# Varying a minibinder against the Rhodoferax regulator YdeE

Target, the putative AraC-type transcriptional regulator YdeE from Rhodoferax: MTTIFPPRLVQLAQPKQLAGIRTRTSNADEATPATGKIPALWGRFFSERVAQSVPGYTPQSALYGVYSGYASDAHGAYDLTAAVLSDTVPDGLVGSTVPAGEYLVFEGQGAMPATVVAVWGAVWQYFADAPAHPRTYAADFEEYSGDGRVAVYIGVQA

Starting binder, 85 residues: SEELDRVMRIIKRATREARERGLNVRMFALYARHLFIEAYYRNGELSVESVLEVARSILEGMDPDDPKYPIMARLVELLEEEAAQ

A model of the two together, with the target as the first chain:
């Protein structure tokens, strides 16, 4: 069973610092099998044990997908960084910073991957129709807790 | 890795077939992306077999009348064929 919670406005008081691996893509590229990059990024993340190489990582650590470097809005190019929280960036990895600020949080609880797909569906529906909180396109991120809980944080203007 | 390449080839083929059927490729691409995440959590590794286990779980929980059911069944079939090699 999948439960999707109403979105909540949340203020991040401090930036998040993360370390991981990154690719640059677009939703147009992701719709085309020959050019899609996101599945391969996550495949590398797991097969190369990227999370395990970051100091401080434990099996209880959340995993993050950070969307940043937007060329324009959701229709343009962006970076995706598969990462874990870290104040340091090991050799061979890249750093990502989620800025402090306001985020609209879309959360789900239930069996994966149906739950995270439903959460993204809720995000797309919310922003498709004159949303009360315009997006900043500074950074957005997925947070996977490993207990059937996933949250998508969308950066918004106050 | 060679296992990642095998899985990626199968995912890309299933995605192409989903487009040819007129399905919402954006939602299907999200399922494909999250197969890797779930395989890691369930099995501790990414392989044809670990991805197959997740794909079977998705299909088992899916309404047979869901428009995505035939392509998910096709994905499971492709993974089963690859695992048997």
């Amino acid at each position: 069973m999948t439960t999707i919670f109403p979105p909540r406005l949340v203020q991040l008081a401090q930036p998040k610092q993360l370390a991981g691996i990154r690719t640059r893509t677009s939703n147009a590229d992701e719709a085309t099998p020959a050019t899609g990059k996101i599945p391969a990024l996550w495949g590398r993340f797991f097969s190369e044990r990227v999370a395990q190489s970051v100091p401080g990582y434990t099996p209880q650590s959340a995993l993050y997908g950070v969307y940043s470097g937007y060329a324009s809005d959701a229709h343009g190019a962006y970076d995706l960084t598969a990462a874990v929280l870290s104040d340091t960036v090991p050799d061979g990895l890249v750093g990502s910073t989620v800025p402090a600020g306001e985020y609209l949080v879309f959360e789900g609880q239930g069996a994966m991957p149906a739950t995270v797909v439903a959460v993204w569906g809720a995000v797309w529906q919310y922003f498709a129709d004159a949303p009360a909180h315009p997006r900043t396109y500074a950074a957005d991120f997925e947070e996977y807790s490993g207990d059937g809980r996933v949250a998508v944080y969308i950066g918004v203007q106050a | 890795s060679e296992e990642l390449d095998r899985v990626m080839r199968i995912i890309k083929r299933a995605t192409r077939e989903a487009r040819e059927r007129g399905l919402n490729v954006r939602m299907f691409a999200l399922y494909a992306r999250h197969l890797f995440i779930e395989a890691y959590y369930r099995n501790g590794e990414l392989s044809v077999e670990s991805v197959l286990e997740v794909a079977r779980s998705i299909l088992e929980g899916m309404d047979p009348d869901d428009p995505k059911y035939p392509i998910m069944a096709r994905l499971v079939e492709l993974l089963e064929e690859e695992a048997a090699q």

The site is a largely nonpolar surface formed by two helical stretches of the target, around W42 and V117, and by strand residues L63 and Y144. The binder meets it mainly with helix 2. All structures and outcomes here are computed, and none is measured. Each variant is compared with the parent, the best design up to that point.

## 1. R16→Q + Y40→K

Binder R16, in helix 1, has no lasting target contact. Y40, in helix 2, rests on target F46 and hydrogen-bonds to Q52. Carrying both changes, the binder is predicted to bind far worse than the starting design. No reliable pose emerges. Lysine is probably a poor substitute for a ring beside F46, though R16→Q may contribute.

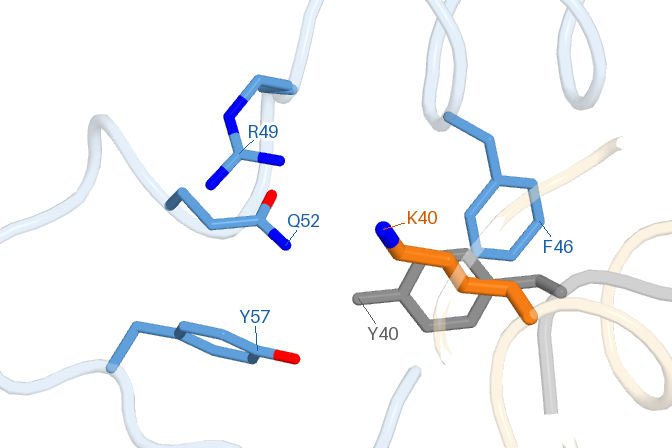
Y40→K near target F46, Q52 and Y57, with the old side chain gray, the new one orange and target residues blue. Throughout, dashed lines are the polar contacts of just the one model drawn; the discussion ignores those that don't recur across predictions.

## 2. Y40→F

This change removes only the hydroxyl of binder Y40, which bonds to target Q52. The predicted association is on par with the parent, which stays. F40 keeps the F46 contact without the hydrogen bond, suggesting that the ring matters more than its hydroxyl.

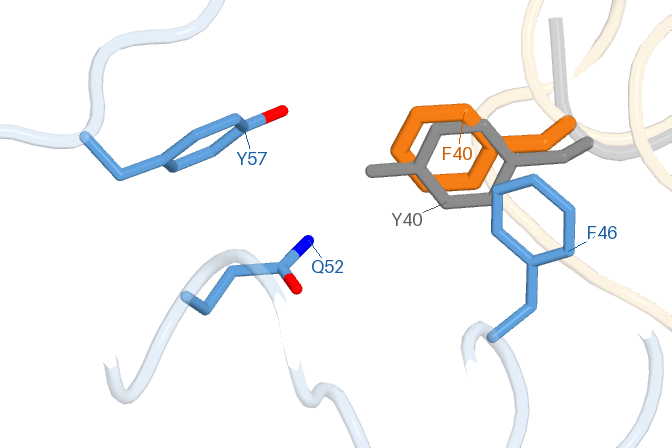
Y40→F near target F46, Q52 and Y57.

## 3. M27→Y + F36→E

In helix 2, binder M27 touches target W124, and F36 lies across P39, G43 and F46. Predicted affinity is compromised, and the model cannot place the binder with confidence. Glycine leaves room on a helix surface for a flat ring, so a carboxylate over G43 likely loses both packing and hydration. The share of M27→Y is unknown.

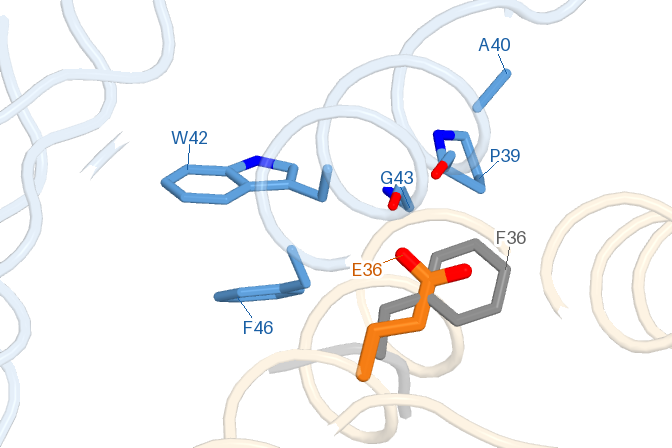
F36→E facing target P39, G43 and F46.

## 4. R19→E + F28→Y + R33→S

Binder R19, in helix 1, grazes target T32 and P33. In helix 2, F28 has no steady partner, while R33 contacts target I38 and W42, hydrogen-bonds to Y67 and forms a salt bridge with E142. Modelled target engagement is greatly improved, and this variant becomes the parent.

E19 remains marginal, Y28 reaches target T32, P33 and P39, and S33 touches only W42. Binder A29 gains target E30 and P39, and L30 gains V116. Removing a bulky, charged side chain may let the helix settle closer, but the changes cannot be credited separately.

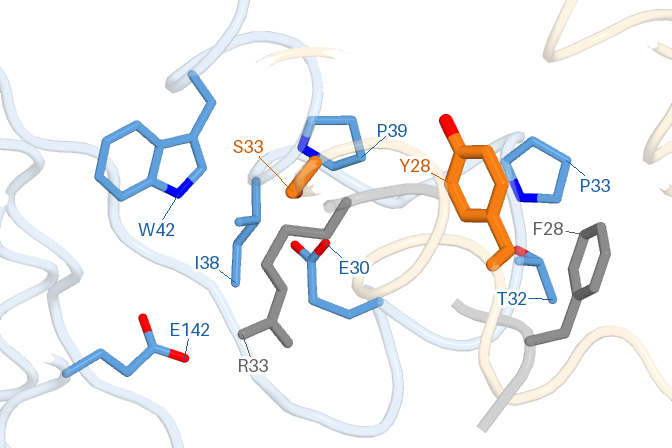
R33→S and F28→Y among target T32, P33, P39, W42 and E142.

## 5. A32→I + I37→V

In helix 2, binder A32 meets target P39, and I37 sits among W42, F46 and Y144. With this pair, the binder is expected to bind much worse than the parent. Its placement becomes uncertain. Isoleucine may crowd P39, valine may underfill the aromatic pocket, or both.

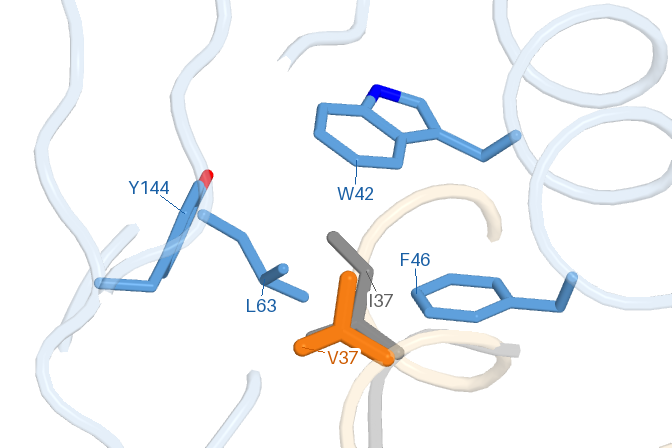
I37→V beside target W42, F46 and Y144.

## 6. Y28→N + Y31→L + F36→E

Binder Y28 contacts target T32, P33 and P39, Y31 covers P113 and V117, and F36 covers P39, G43 and F46. Association is strongly disfavored in the prediction, with no dependable pose. Helix 2 loses aromatic surface at each position. F36→E again accompanies a loss, making it a suspect, although it is not isolated.

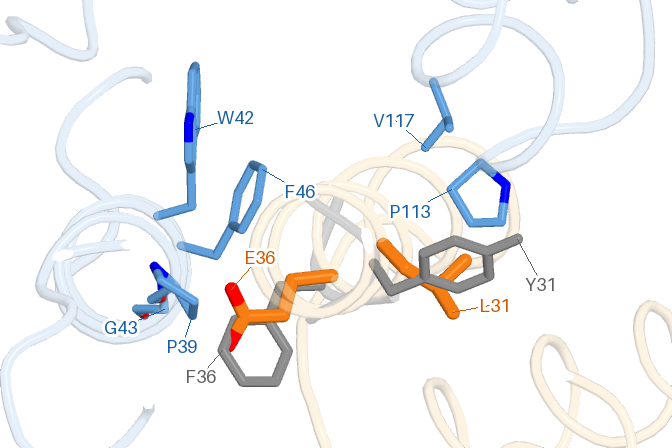
F36→E and Y31→L with target P39, G43, F46, P113 and V117.

## 7. A29→V + F36→Y + L46→Q

Binder A29 lies against target E30 and P39, F36 against P39, G43 and F46, and loop residue L46 against G43. Computed affinity is severely compromised, and no trustworthy complex forms. Each change adds bulk or polarity at an existing contact, so a snug fit may be disturbed in several places.

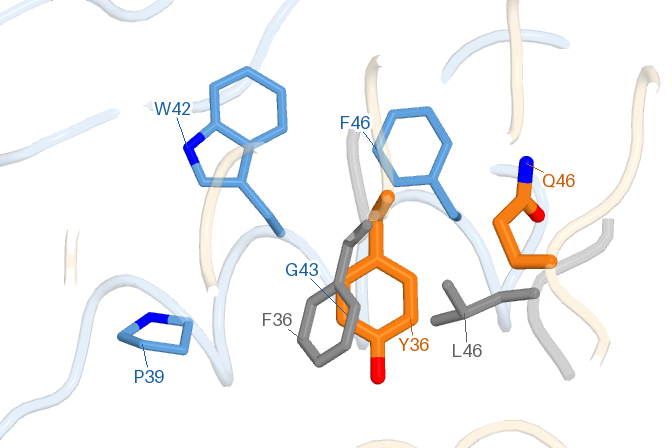
F36→Y and L46→Q near target P39, G43 and F46.

## 8. R26→Q + L30→M + Y41→H

Binder R26, in a loop, brushes target E30 and A31. In helix 2, L30 contacts target V116, V117 and W120, while Y41 contacts L63, S145 and G146 and hydrogen-bonds to the Y144 backbone. Predicted engagement is sharply reduced.

Q26 has no regular partner, and M30 keeps the leucine's neighbors. H41 touches Y144 and G146 but loses L63 and the hydrogen bond, and binder Y28 leaves target T32. The smaller, more polar histidine may leave L63 poorly covered.

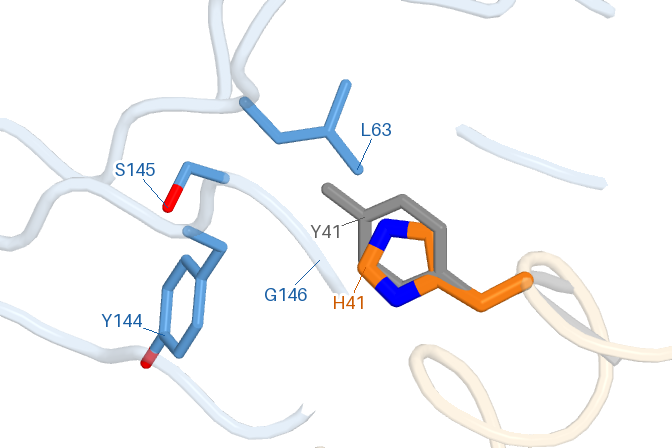
H41 replacing Y41 beside target L63, Y144 and G146.

## 9. T15→G + H34→M

Binder T15, in helix 1, touches target P33. H34, in helix 2, contacts target P113, V116 and Y144 and hydrogen-bonds to Y144. Carrying these changes, the binder is predicted to bind better, and it becomes the parent.

G15 only skims P33. M34 trades the hydrogen bond for contact with target M112, and its flexible nonpolar chain plausibly suits this pocket, though glycine may also help. Binder L4, V25 and F36 gain target S47, P33 and W42 respectively, while Y28 loses T32 and P39.

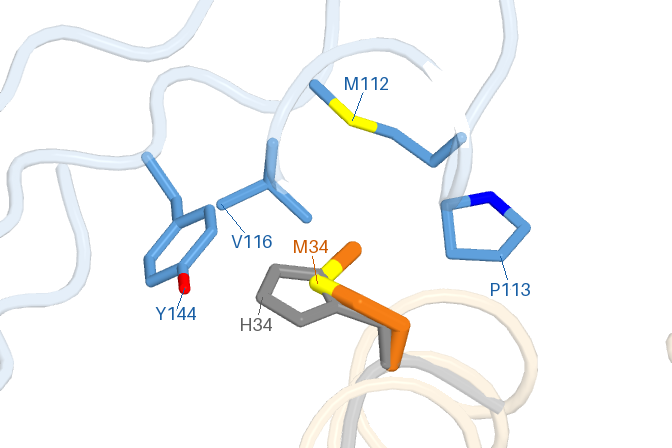
H34→M among target M112, P113, V116 and Y144.

## 10. L4→H + E19→I + E38→F

In helix 1, binder L4 contacts target G43, R44 and S47, and E19 grazes T32 and P33. E38, in helix 2, touches target M112. The modelled association is heavily disfavored relative to the parent.

H4 only brushes target A40 and G43, I19 meets A31, and F38 spreads over M112, P113 and V116. Contacts shift elsewhere, with binder V25 and Y28 leaving target P33 and M27 leaving V117. The added bulk may displace the binder despite creating new contacts.

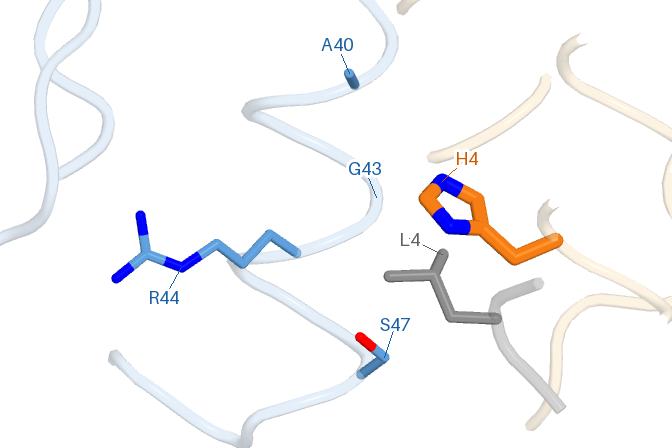
L4→H near target A40, G43, R44 and S47.

## 11. L46→R

Binder L46, in the loop after helix 2, rests against target G43. Expected affinity drops steeply, and the model finds no convincing pose. This single change suggests that a long, charged side chain fits badly here, perhaps worsened by the nearby positive charge of target R44.

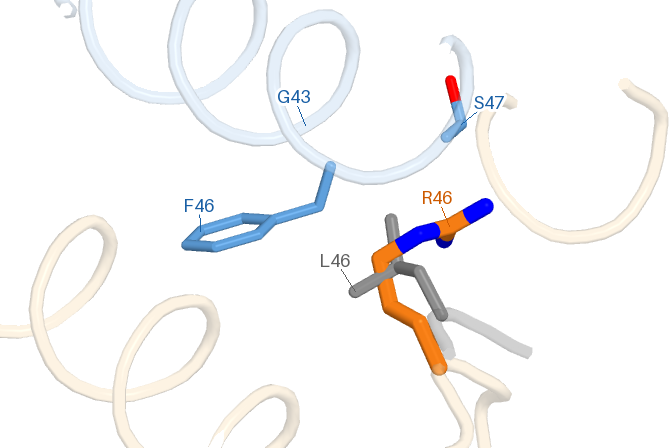
L46→R near target G43, F46 and S47.

## 12. I37→M

Binder I37 occupies the pocket of target W42, F46 and Y144. Computed engagement is comparable to the parent, which is retained. M37 keeps those partners, so the pocket appears to accept another nonpolar chain of similar volume. Binder M34 loses target M112, F36 loses W42, and Y40 loses a hydrogen bond to Y57, at no evident net cost.

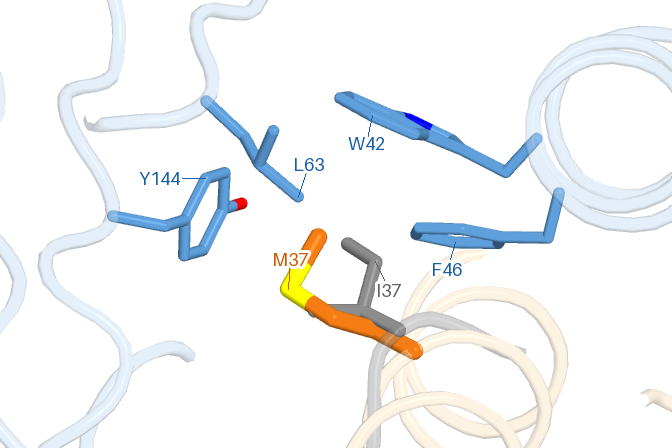
I37→M among target W42, F46 and Y144.

## 13. R16→Y + E38→Y + I58→W

Binder R16 grazes target P33, E38 touches M112, and I58, in helix 3, touches P113. With these changes, the binder is predicted to bind far worse than the parent.

Y16 meets target P33 and A34, Y38 stays on M112, and W58 contacts M112 and P113 and hydrogen-bonds to the M112 backbone. However, binder Y28, L30 and M34 lose target P33, V116 and M112 respectively. Large rings around M112 may push helix 2 out of position.

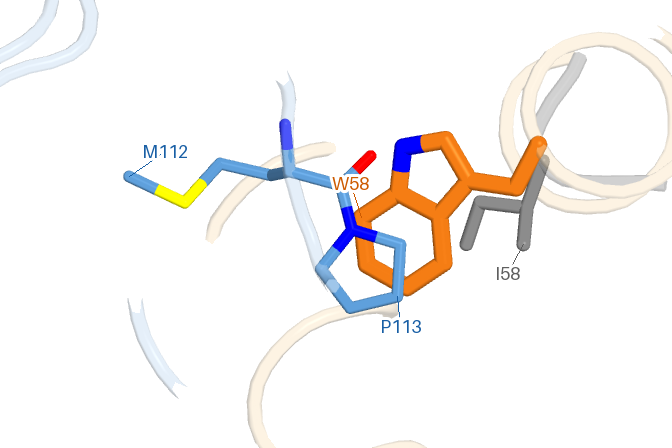
I58→W beside target M112 and P113.

## 14. V25→L + S33→R

Binder V25, in the loop before helix 2, touches target P33, and S33 touches W42. Predicted association is strongly disfavored.

L25 keeps P33, and R33 recovers target I38, the Y67 hydrogen bond and the E142 salt bridge. Binder R26 gains target W124, L30 shifts from V116 to W120, and L4 loses S47. Together with variant 4, this suggests that accommodating arginine costs more than its polar bonds return, although neither variant isolates it.

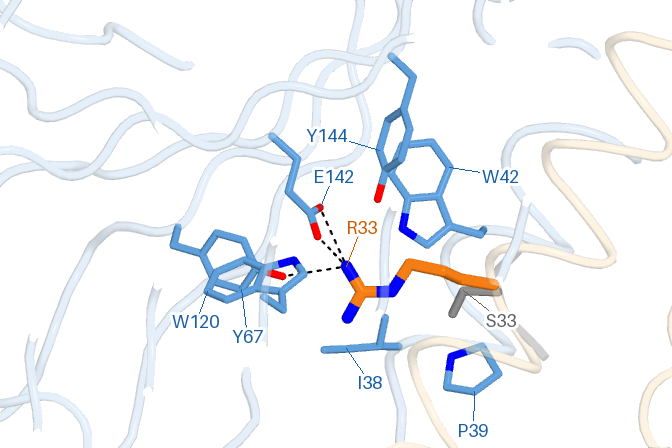
S33→R near target I38, W42, Y67 and E142.

## 15. L4→S + M34→Y

Binder L4 contacts target G43, R44 and S47, and M34 contacts M112, P113, V116 and Y144. Modelled affinity is greatly compromised.

S4 makes only faint contact with G43 and S47. Y34 gains a hydrogen bond to target E142 but loses M112, and binder V25, L30 and L46 lose target P33, V116 and G43 respectively. A rigid ring may overfill the pocket, while serine likely gives up useful packing.

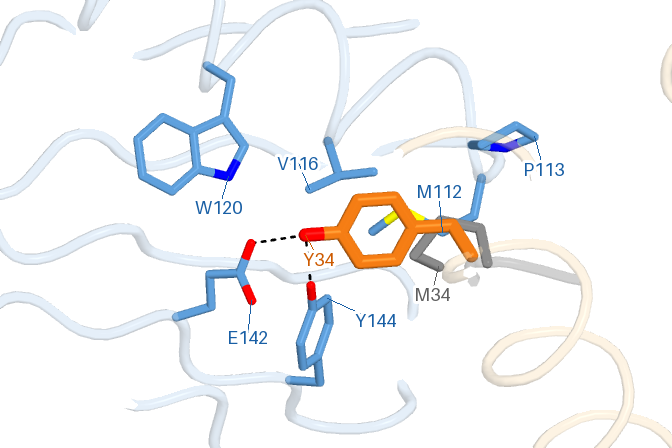
M34→Y among target M112, P113, V116, E142 and Y144.

## 16. L46→T

The parent's loop residue L46 again starts against target G43. Predicted engagement is improved, and this variant becomes the parent. T46 only lightly touches target G43, F46 and S47, so added packing does not explain the gain. A short side chain may suit the loop's shape better than leucine or the longer arginine and glutamine.

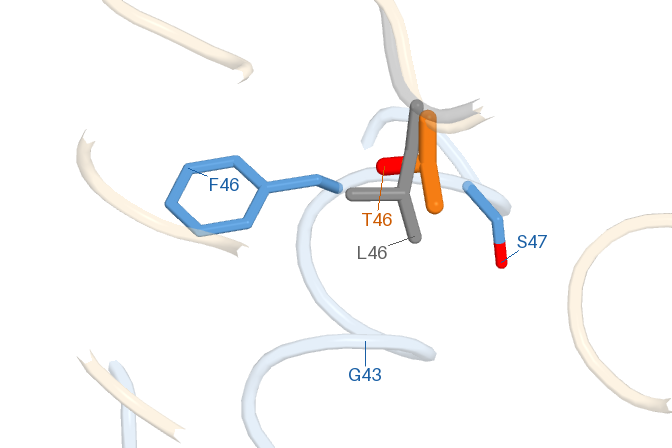
L46→T near target G43, F46 and S47.

## 17. Y41→L + Q85→R

Binder Y41 contacts target L63, S145 and G146 and hydrogen-bonds to the backbone of Y144 and G146. Terminal Q85 has no steady partner. Carrying this pair, the binder is expected to bind like the parent, which stays.

L41 keeps only L63, R85 finds no partner, and binder A29 loses target E30. Since the histidine in variant 8 loses L63, nonpolar contact there may matter more than the hydrogen bonds.

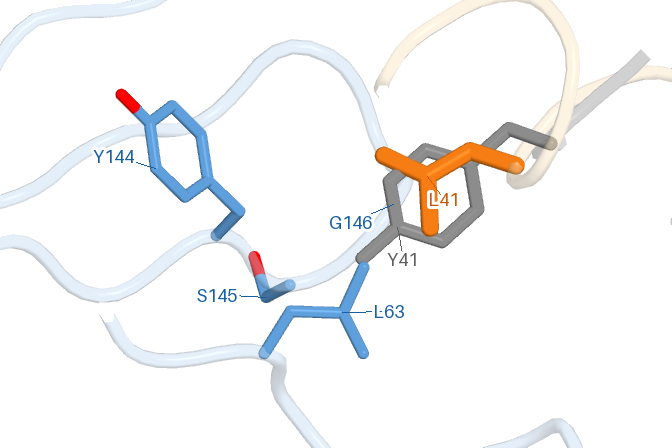
Y41→L beside target L63, Y144 and G146.

## 18. L4→H + I58→V + D63→S

Binder L4 contacts target G43, R44 and S47, I58 touches P113, and loop residue D63 makes no lasting contact. The computed association matches the parent's, and the changes are not kept.

H4 rests on target A40, G43 and R44, V58 keeps P113, and S63 stays free. Histidine is tolerated in this setting, which points toward E19→I or E38→F as the trouble in variant 10.

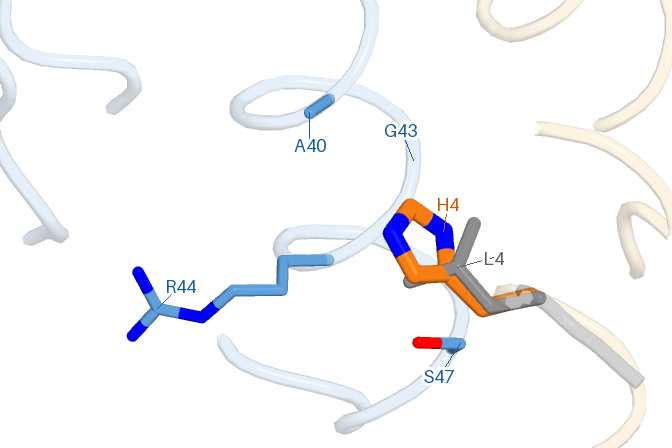
L4→H alongside target A40, G43, R44 and S47.

## What the target asks of a binder

The best design is variant 16, carrying T15→G + R19→E + F28→Y + R33→S + H34→M + L46→T. It has a confidently modelled interface and is predicted to bind far better than the start.

Final binder: SEELDRVMRIIKRAGREAEERGLNVRMYALYASMLFIEAYYRNGETSVESVLEVARSILEGMDPDDPKYPIMARLVELLEEEAAQ

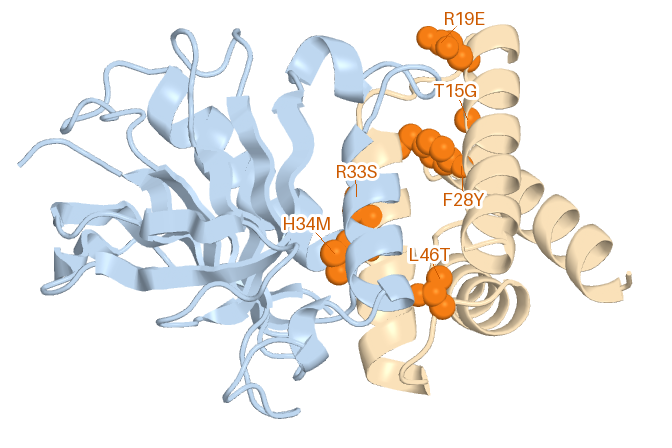
The final complex, with the target pale blue, the binder pale orange and side chains that differ from the start as orange spheres.

The predictions favor a closely fitting, mostly nonpolar helix 2. At its center, binder F36 covers target P39, W42, G43 and F46, isoleucine or methionine at 37 fills the aromatic pocket, and M34 reaches M112, P113, V116 and Y144. Binder position 40 suits an aromatic ring against target F46, and 41 accepts tyrosine or leucine against L63. Binder M27, L30 and Y31 cover the target helix around V117, V25 and Y28 meet P33, and L4 and I58 support the edges.

Small side chains appear preferable at binder 29, 32 and 33, and threonine is favored at 46. Arginine at 46 is the clearest thing to avoid. Combined changes also warn, less certainly, against charge at 33, 36 or 40 and large rings at 34, 38 or 58. In these models, added hydrogen bonds and salt bridges do not rescue variants whose nonpolar packing shifts.